# Mutating an antibody Fv against ZapA

The target, cell division protein ZapA from Nitrospinaceae: MSQSSKIKIFGKTYTVKTPSGDIDPQELAEYVDNKMQELSTGSAKLSTLDLGVLTALNLAHELALVRQELATLKEDQESRQEEINQRVSSLVSQVKTGLA

The starting Fv: VH: DVQLQESGPSLVKPSQTLSLTCSVTGDSVSSALWSWIRKFPGNRLEYMGYVNAQGSTYYNPSLKSRISITRDTSKNQYYLDLNSVTTEDTATYYCANGIGEYWGQGTLVTVSA VL: DIVLTQSPATLSVTPGNSVSLSCRASQSVLLSLHWYQQKSHESPRLLIKYARVRESGIPSRFRGRGRGTRFRLSINSVETEDFGMYFCQQGFTSTRTFGGGTKLEIK

Predicted starting complex, target first:
Amino acid sequence: MSQSSKIKIFGKTYTVKTPSGDIDPQELAEYVDNKMQELSTGSAKLSTLDLGVLTALNLAHELALVRQELATLKEDQESRQEEINQRVSSLVSQVKTGLA
Amino acid sequence: DVQLQESGPSLVKPSQTLSLTCSVTGDSVSSALWSWIRKFPGNRLEYMGYVNAQGSTYYNPSLKSRISITRDTSKNQYYLDLNSVTTEDTATYYCANGIGEYWGQGTLVTVSA
Amino acid sequence: DIVLTQSPATLSVTPGNSVSLSCRASQSVLLSLHWYQQKSHESPRLLIKYARVRESGIPSRFRGRGRGTRFRLSINSVETEDFGMYFCQQGFTSTRTFGGGTKLEIK
Repeated sequence: MSQSSKIKIFGKTYTVKTPSGDIDPQELAEYVDNKMQELSTGSAKLSTLDLGVLTALNLAHELALVRQELATLKEDQESRQEEINQRVSSLVSQVKTGLA
Repeated sequence: DVQLQESGPSLVKPSQTLSLTCSVTGDSVSSALWSWIRKFPGNRLEYMGYVNAQGSTYYNPSLKSRISITRDTSKNQYYLDLNSVTTEDTATYYCANGIGEYWGQGTLVTVSA
Repeated sequence: DIVLTQSPATLSVTPGNSVSLSCRASQSVLLSLHWYQQKSHESPRLLIKYARVRESGIPSRFRGRGRGTRFRLSINSVETEDFGMYFCQQGFTSTRTFGGGTKLEIK
């Protein structure tokens, strides 16, 4: 089921529909708004469009890092499973030899 | 260059309101996010809250019932009001922008009878 | 709230040696972690922003690393001007919490 929420990002209100789940759209809006506010400081002033584009690029970078970490964790899980399978096979062999 | 300067009383009595001003030069208070941060004795920093470019505010939940941050764009200043202070509010108070690229010099506020 | 735990609380070092300061977050802050230096009687100074990016004017001996929940600030060949307090701060949530700090002092 989806729900409608009103969120505010960089002074504008949006109505968004999100699936039922753990992620609060207000937390997402807060995170995006904080990024835009941080990029709006400094000596050069960017348009709202430029701030949005830079924020999207930062989020894409963060997503790429999370995907890389996930791939590493999946490889580690597969390696542990292979090690467990080899240890089980060795134990079975030892039991068979002992019964002889 | 952006410069920030805190001003206000150095001594406040318990139960009163602590009121501070941050004067900003080199940038507009209406075009950026501006923060108040305090440092307690013992080197603990606490983020108190901000007013953003649109004039919306955020307050640390631990202070939410006592804190108010406002701004005056014509004077290029923003303000901290902290109500009902106790001796535990004794700290050095800083104003800062965004992620702290610029900080004021800090002002020590002592809360004492 | 996201809790940032800095370790060690105090780090004694002879100038010329290298050190590494730790900041651990109670939940992921992705790359939204910043490092500040504060010397006695001075305001905090931004060193590293977004975990890895040195602020303009910061010497290259300062290096930030990490993402998610584990971050480090390295100082290669510590100089006498580097002694003081070091704080991490997360910017992932609006309550931009700070760590408890690490005091870097002369051995």

The site is largely helical. Target Y31 and L65 offer hydrophobic surface among the acids E30, E38, E62 and E69 and the polar N34 and Q37, with loops at F10–G11 and S40–K45 alongside. Numbering is sequential along each chain. Every structure and binding change here is computed, and none is confirmed by measurement.

## Heavy-chain Y50→E / light-chain R52→W / G91→F

Heavy-chain Y50 (CDR-H2) grazes target N34, light-chain R52 (CDR-L2) grazes L65, and light-chain G91 (CDR-L3) brushes N34 and E38. The way I see it, this trio is a large predicted loss for binding. No reliable pose emerges. A ring replacing glycine may crowd the helix, though any of the mutations could be responsible.

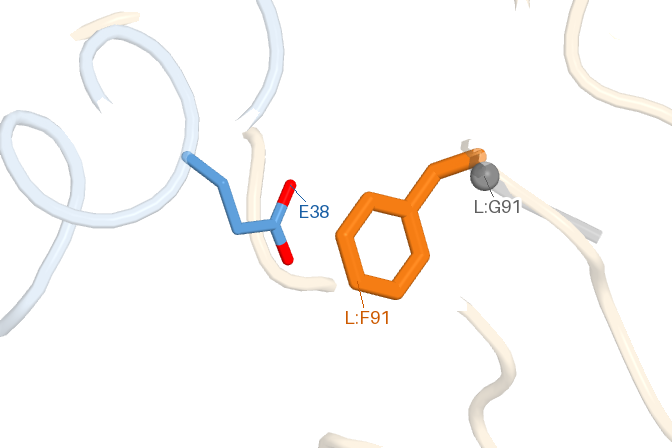
Light-chain G91→F near target E38, with the old side chain gray, the new one orange and target residues blue. These views use one predicted model apiece and draw its polar contacts as dashes; the description keeps to bonds found in a majority of the models.

## Heavy-chain Y50→R / Y58→L / I99→R

In CDR-H2, Y50 and Y58 skim target N34 and E30, respectively, while I99 in CDR-H3 rests against E38. These mutations together: a worse binder, by prediction. The pose is uncertain, but adding positive charge near an acidic surface is apparently not enough.

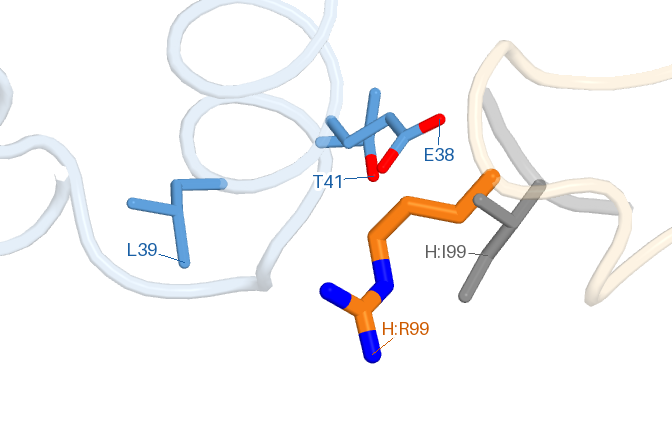
Heavy-chain I99→R with target E38, L39 and T41.

## Heavy-chain D27→N / Y50→F / S56→K

D27 in CDR-H1 forms a salt bridge with target K45. Y50 grazes N34, and S56 in CDR-H2 has no lasting contact. Judged against the running best, this variant's predicted hold is looser. Asparagine cannot keep the charge pair, but without a dependable pose I cannot assign the cause.

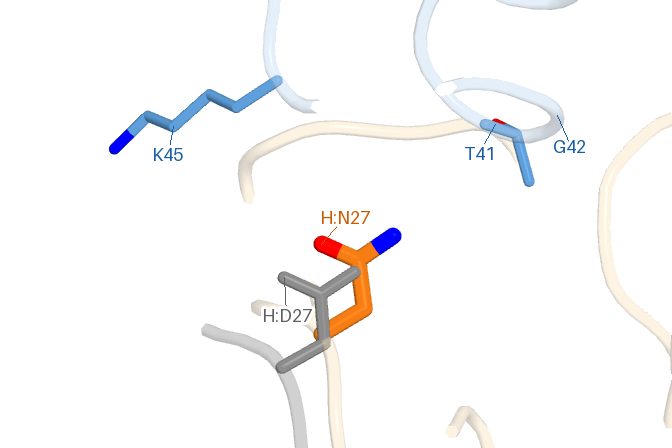
Heavy-chain D27→N with target T41, G42 and K45.

## Heavy-chain N52→L / G98→V / light-chain L30→R

Heavy-chain N52 (CDR-H2) lies against target Q37, and heavy-chain G98 (CDR-H3) just reaches T41. Light-chain L30 (CDR-L1) packs against Y31 and E62. Engineered into the running best, these mutations are predicted to loosen binding greatly. No convincing pose results; lost polar character, a crowded glycine site or disturbed packing could each contribute.

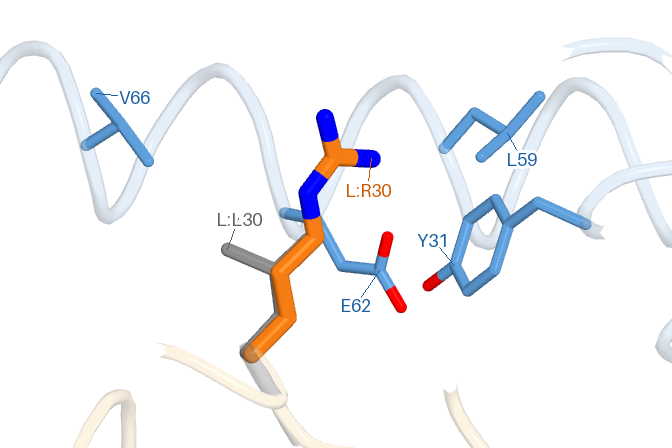
Light-chain L30→R laid onto the earlier pose, with target Y31, L59, E62 and V66.

## Heavy-chain S56→N / light-chain L30→M

Heavy-chain S56 stands clear of the target, while light-chain L30 touches Y31 and E62. Relative to the running best, this pair makes a roughly equivalent binder in the model, and is not kept. The asparagine also stands clear. Methionine gives up E62 but retains Y31, and CDR-H1 gains hydrogen bonds to target S40 and G42 without evident net benefit.

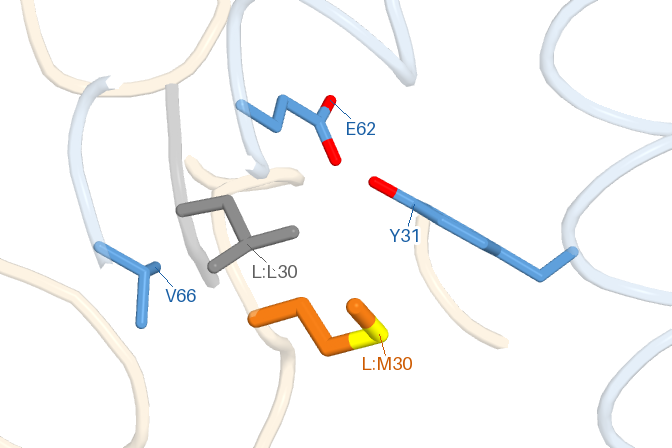
Light-chain L30→M with target Y31, E62 and V66.

## Light-chain R96→A

R96 in CDR-L3 lies against target E38 and forms a salt bridge with it. Once alanine is in the sequence, predicted affinity will be far lower. The model no longer settles on a pose. This lone mutation removes both charge and reach, so I infer that the arginine anchors the interface.

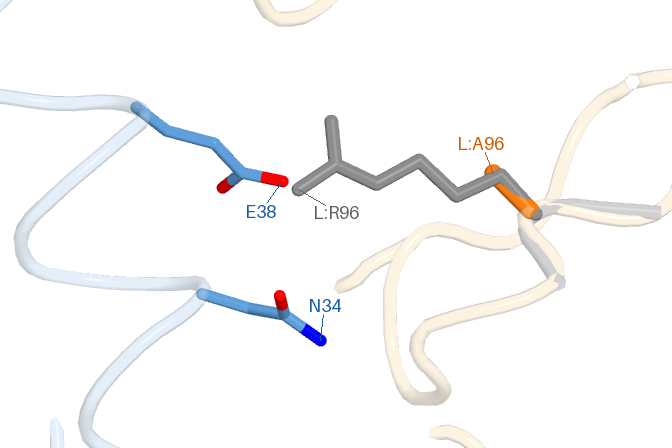
Light-chain R96→A laid onto the earlier pose, with target N34 and E38.

## Heavy-chain D27→E / light-chain L30→Y

Heavy-chain D27 pairs with target K45, and light-chain L30 sits against Y31 and E62. The way I see it, this pair is close to a non-event for predicted binding, and is not kept. The glutamate trades the salt bridge for a hydrogen bond to the target G42 backbone, while tyrosine keeps leucine's partners. Both positions seem to have some latitude.

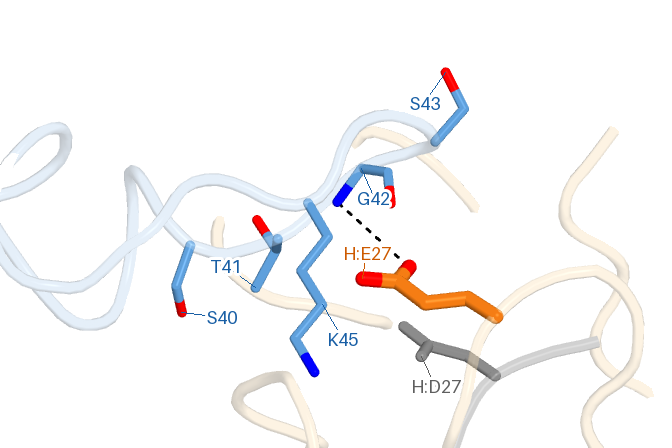
Heavy-chain D27→E with the target loop, including G42 and K45.

## Heavy-chain S31→Q

S31 in CDR-H1 only brushes target S40 and K45. S31→Q: essentially no change in computed binding. Glutamine touches the same residues just as lightly, so its extra length apparently finds no use. The starting design remains the running best.

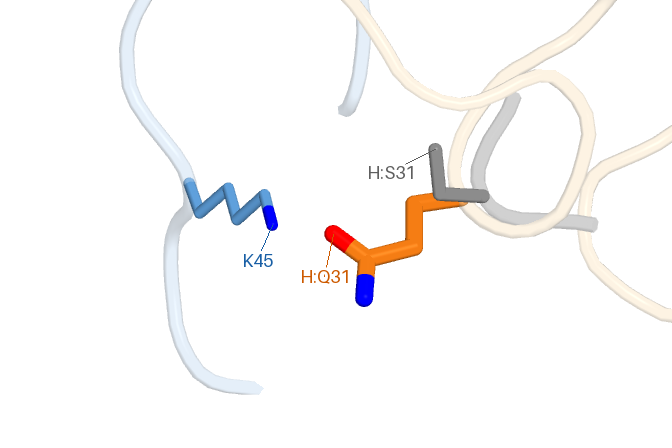
Heavy-chain S31→Q with target K45.

## Light-chain T93→R

T93 in CDR-L3 makes glancing contact with target E30 and N34. Judged against the running best, the T93→R variant's predicted hold is firmer, and the mutation carries forward. Arginine forms a salt bridge with E30, probably because it has the length and charge that threonine lacks. The light-chain G91 backbone also gains a hydrogen bond to target N34, and heavy-chain A53 meets F10.

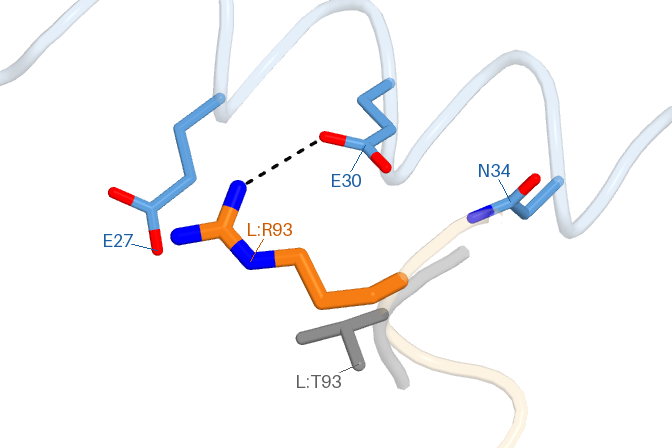
Light-chain T93→R with target E27, E30 and N34.

## Heavy-chain Q54→Y / light-chain S32→R / F92→G

Heavy-chain Q54 (CDR-H2) packs against target F10 and G11, hydrogen-bonding to Q37 and the F10 backbone. Light-chain S32 (CDR-L1) now skims Y31 and K35. Light-chain F92 (CDR-L3) leans on Y31, its backbone bonded to N34. Engineered into the running best, these mutations loosen predicted binding sharply, leaving no trustworthy pose. Removing an amide and an aromatic contact while placing arginine near target K35 offers several possible causes.

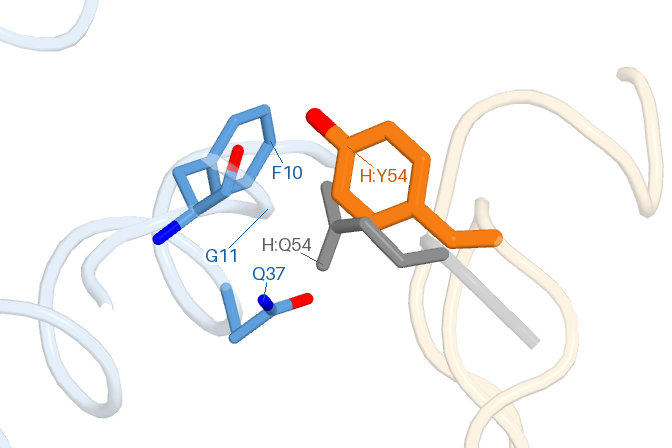
Heavy-chain Q54→Y laid onto the earlier pose, with target F10, G11 and Q37.

## Heavy-chain A53→I / light-chain L31→F

Heavy-chain A53 (CDR-H2) touches target F10, its backbone bonded to Q37. Light-chain L31 (CDR-L1) rests on E62. Relative to the running best, this pair makes a better predicted binder, and both mutations carry forward. Isoleucine keeps alanine's contacts, while phenylalanine spreads across target E62, L65 and V66. Burying more hydrophobic surface is the likely reason, though neither mutation is tested alone.

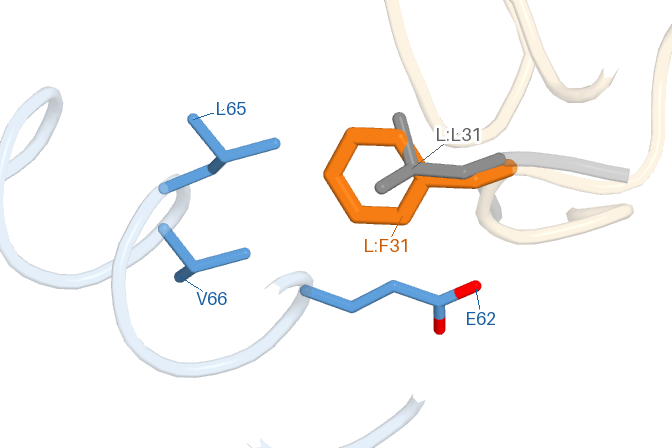
Light-chain L31→F with target E62, L65 and V66.

## Light-chain R52→T / T95→P

R52 now packs against target L65, while T95 in CDR-L3 makes no consistent contact. Once these mutations are in the sequence, expected affinity will be lower. Neither new residue engages the target steadily. Light-chain S94 loses its hydrogen bond to N34, and R96 its packing against E38. Proline may distort the loop between them, but its effect is not isolated.

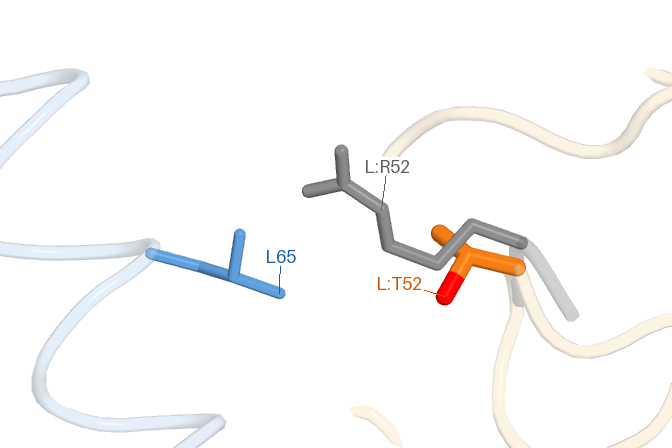
Light-chain R52→T with target L65.

## Heavy-chain A32→P / light-chain F31→L / S32→K

Heavy-chain A32 (CDR-H1) has no stable contact at this stage. Light-chain F31 covers target E62, L65 and V66, and its neighbor S32 grazes Y31 and K35. The way I see it, this set is a large predicted loss for binding. With no reliable pose, I can only suspect the missing ring, repulsion from target K35 or a proline-constrained loop.

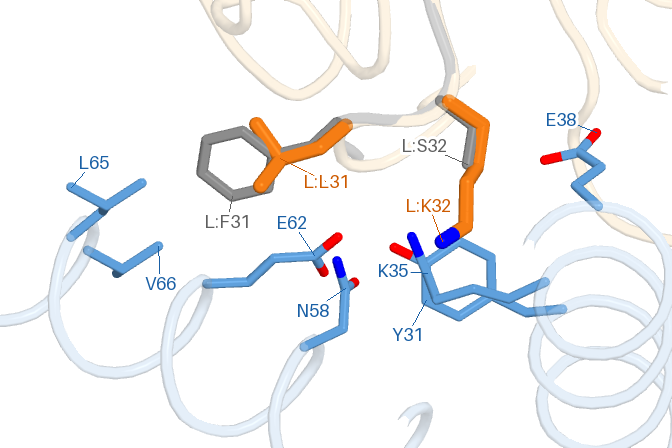
Light-chain F31→L / S32→K laid onto the earlier pose, with target residues including Y31, K35, E62, L65 and V66.

## Light-chain F31→L / S32→A / R52→S

F31 spans target E62, L65 and V66, S32 skims Y31 and K35, and R52 leans on L65. These mutations together: a much worse binder, by prediction. Alanine packs against Y31, but leucine misses L65 and serine scarcely reaches it. Light-chain S94 also loses side-chain hydrogen bonds to E30 and N34. Uncovering target L65 from both positions plausibly contributes.

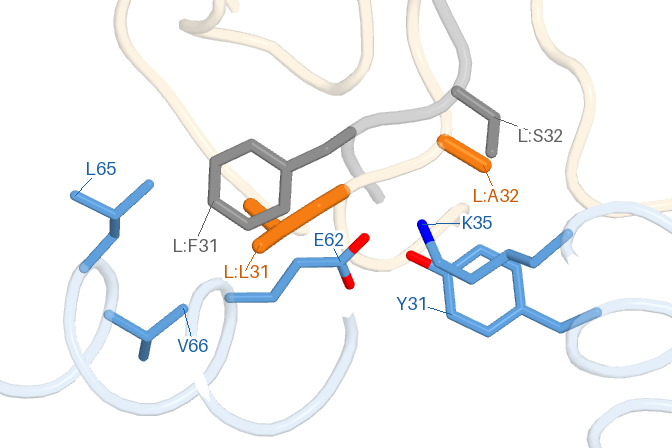
Light-chain F31→L / S32→A with target Y31, K35, E62, L65 and V66.

## Heavy-chain I53→Q / light-chain F31→K

Heavy-chain I53 meets target F10, its backbone bonded to Q37, and light-chain F31 covers E62, L65 and V66. Judged against the running best, this variant's predicted hold is far looser. No credible pose appears. Both mutations put polar groups against hydrophobic surface, a likely cost even with E62 available to the lysine.

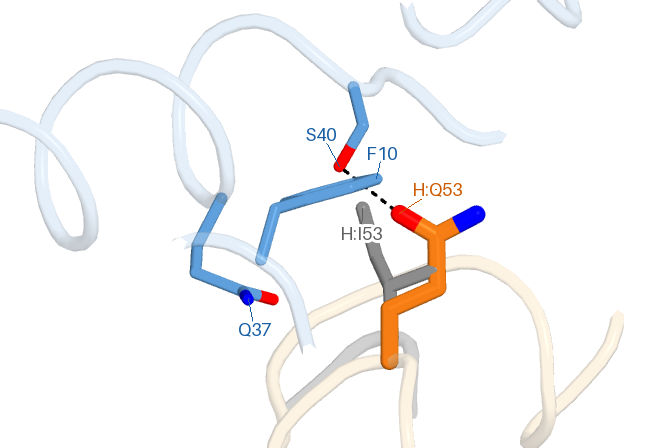
Heavy-chain I53→Q with target F10, Q37 and S40.

## Heavy-chain D27→G / S28→T / light-chain R52→T

Heavy-chain D27 and S28 in CDR-H1 now lack steady contacts, and light-chain R52 lies against target L65. Engineered into the running best, these mutations tighten predicted binding and are kept. Heavy-chain G27 only brushes the target loop, but T28 and S31 form backbone hydrogen bonds with G42, S31 also bonds to S40, and framework V2 meets S43. Glycine's flexibility may let the loops settle together. Light-chain T52 hardly touches L65; since it appears in both a losing and a winning design, its own contribution is unclear.

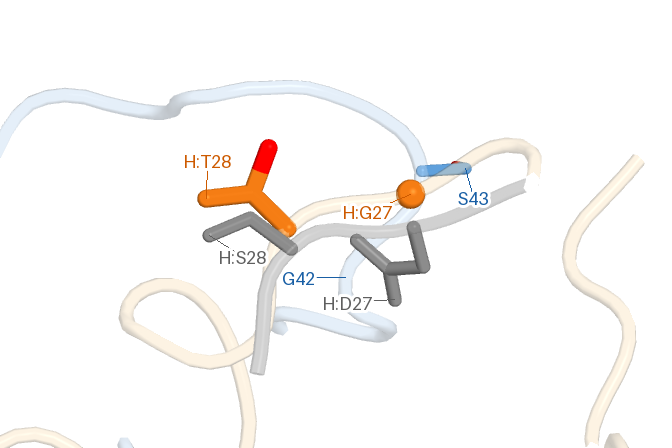
Heavy-chain D27→G / S28→T with target G42 and S43.

## What this target asks of a binder

The best design overall is: VH: DVQLQESGPSLVKPSQTLSLTCSVTGGTVSSALWSWIRKFPGNRLEYMGYVNIQGSTYYNPSLKSRISITRDTSKNQYYLDLNSVTTEDTATYYCANGIGEYWGQGTLVTVSA VL: DIVLTQSPATLSVTPGNSVSLSCRASQSVLFSLHWYQQKSHESPRLLIKYATVRESGIPSRFRGRGRGTRFRLSINSVETEDFGMYFCQQGFRSTRTFGGGTKLEIK

It carries heavy-chain D27→G / S28→T / A53→I and light-chain L31→F / R52→T / T93→R. Its predicted binding is far better than the start's, with moderate confidence in the modelled interface.

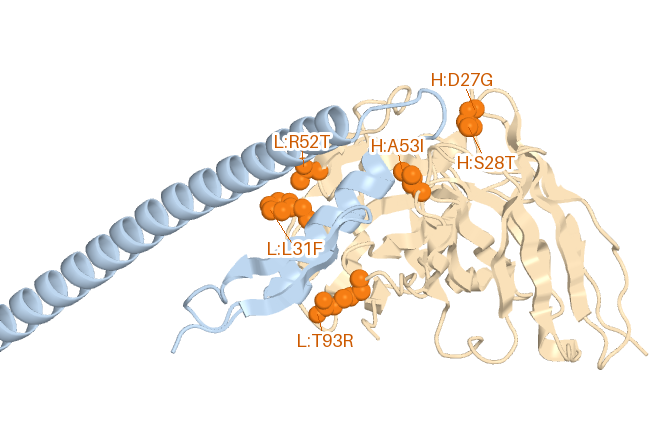
The final complex, target pale blue and binder pale orange, with side chains that differ from the start as orange spheres.

The predictions favor well-placed arginines against the target's acids. Light-chain R96 pairs with E38 and R93 with E27 and E30, both supported by single mutations. Light-chain framework R67 pairs with E69 but is untested.

They also favor hydrophobic cover: light-chain F31 over target L65 and V66, light-chain F92 and L30 against Y31, and heavy-chain I53 against F10. Methionine or tyrosine seems tolerable at light-chain 30. Polar contacts complete the site, with heavy-chain Q54 bonding to target Q37, light-chain S94 to E30, and the CDR-H1 backbone to S40 and G42.

The clearest thing to avoid is truncating light-chain R96. On evidence from combined mutations only, the predictions also disfavor polar residues at heavy-chain 53 and light-chain 31, long basic residues at light-chain 32, bulk at light-chain G91 or heavy-chain G98, and proline at heavy-chain 32 or light-chain 95.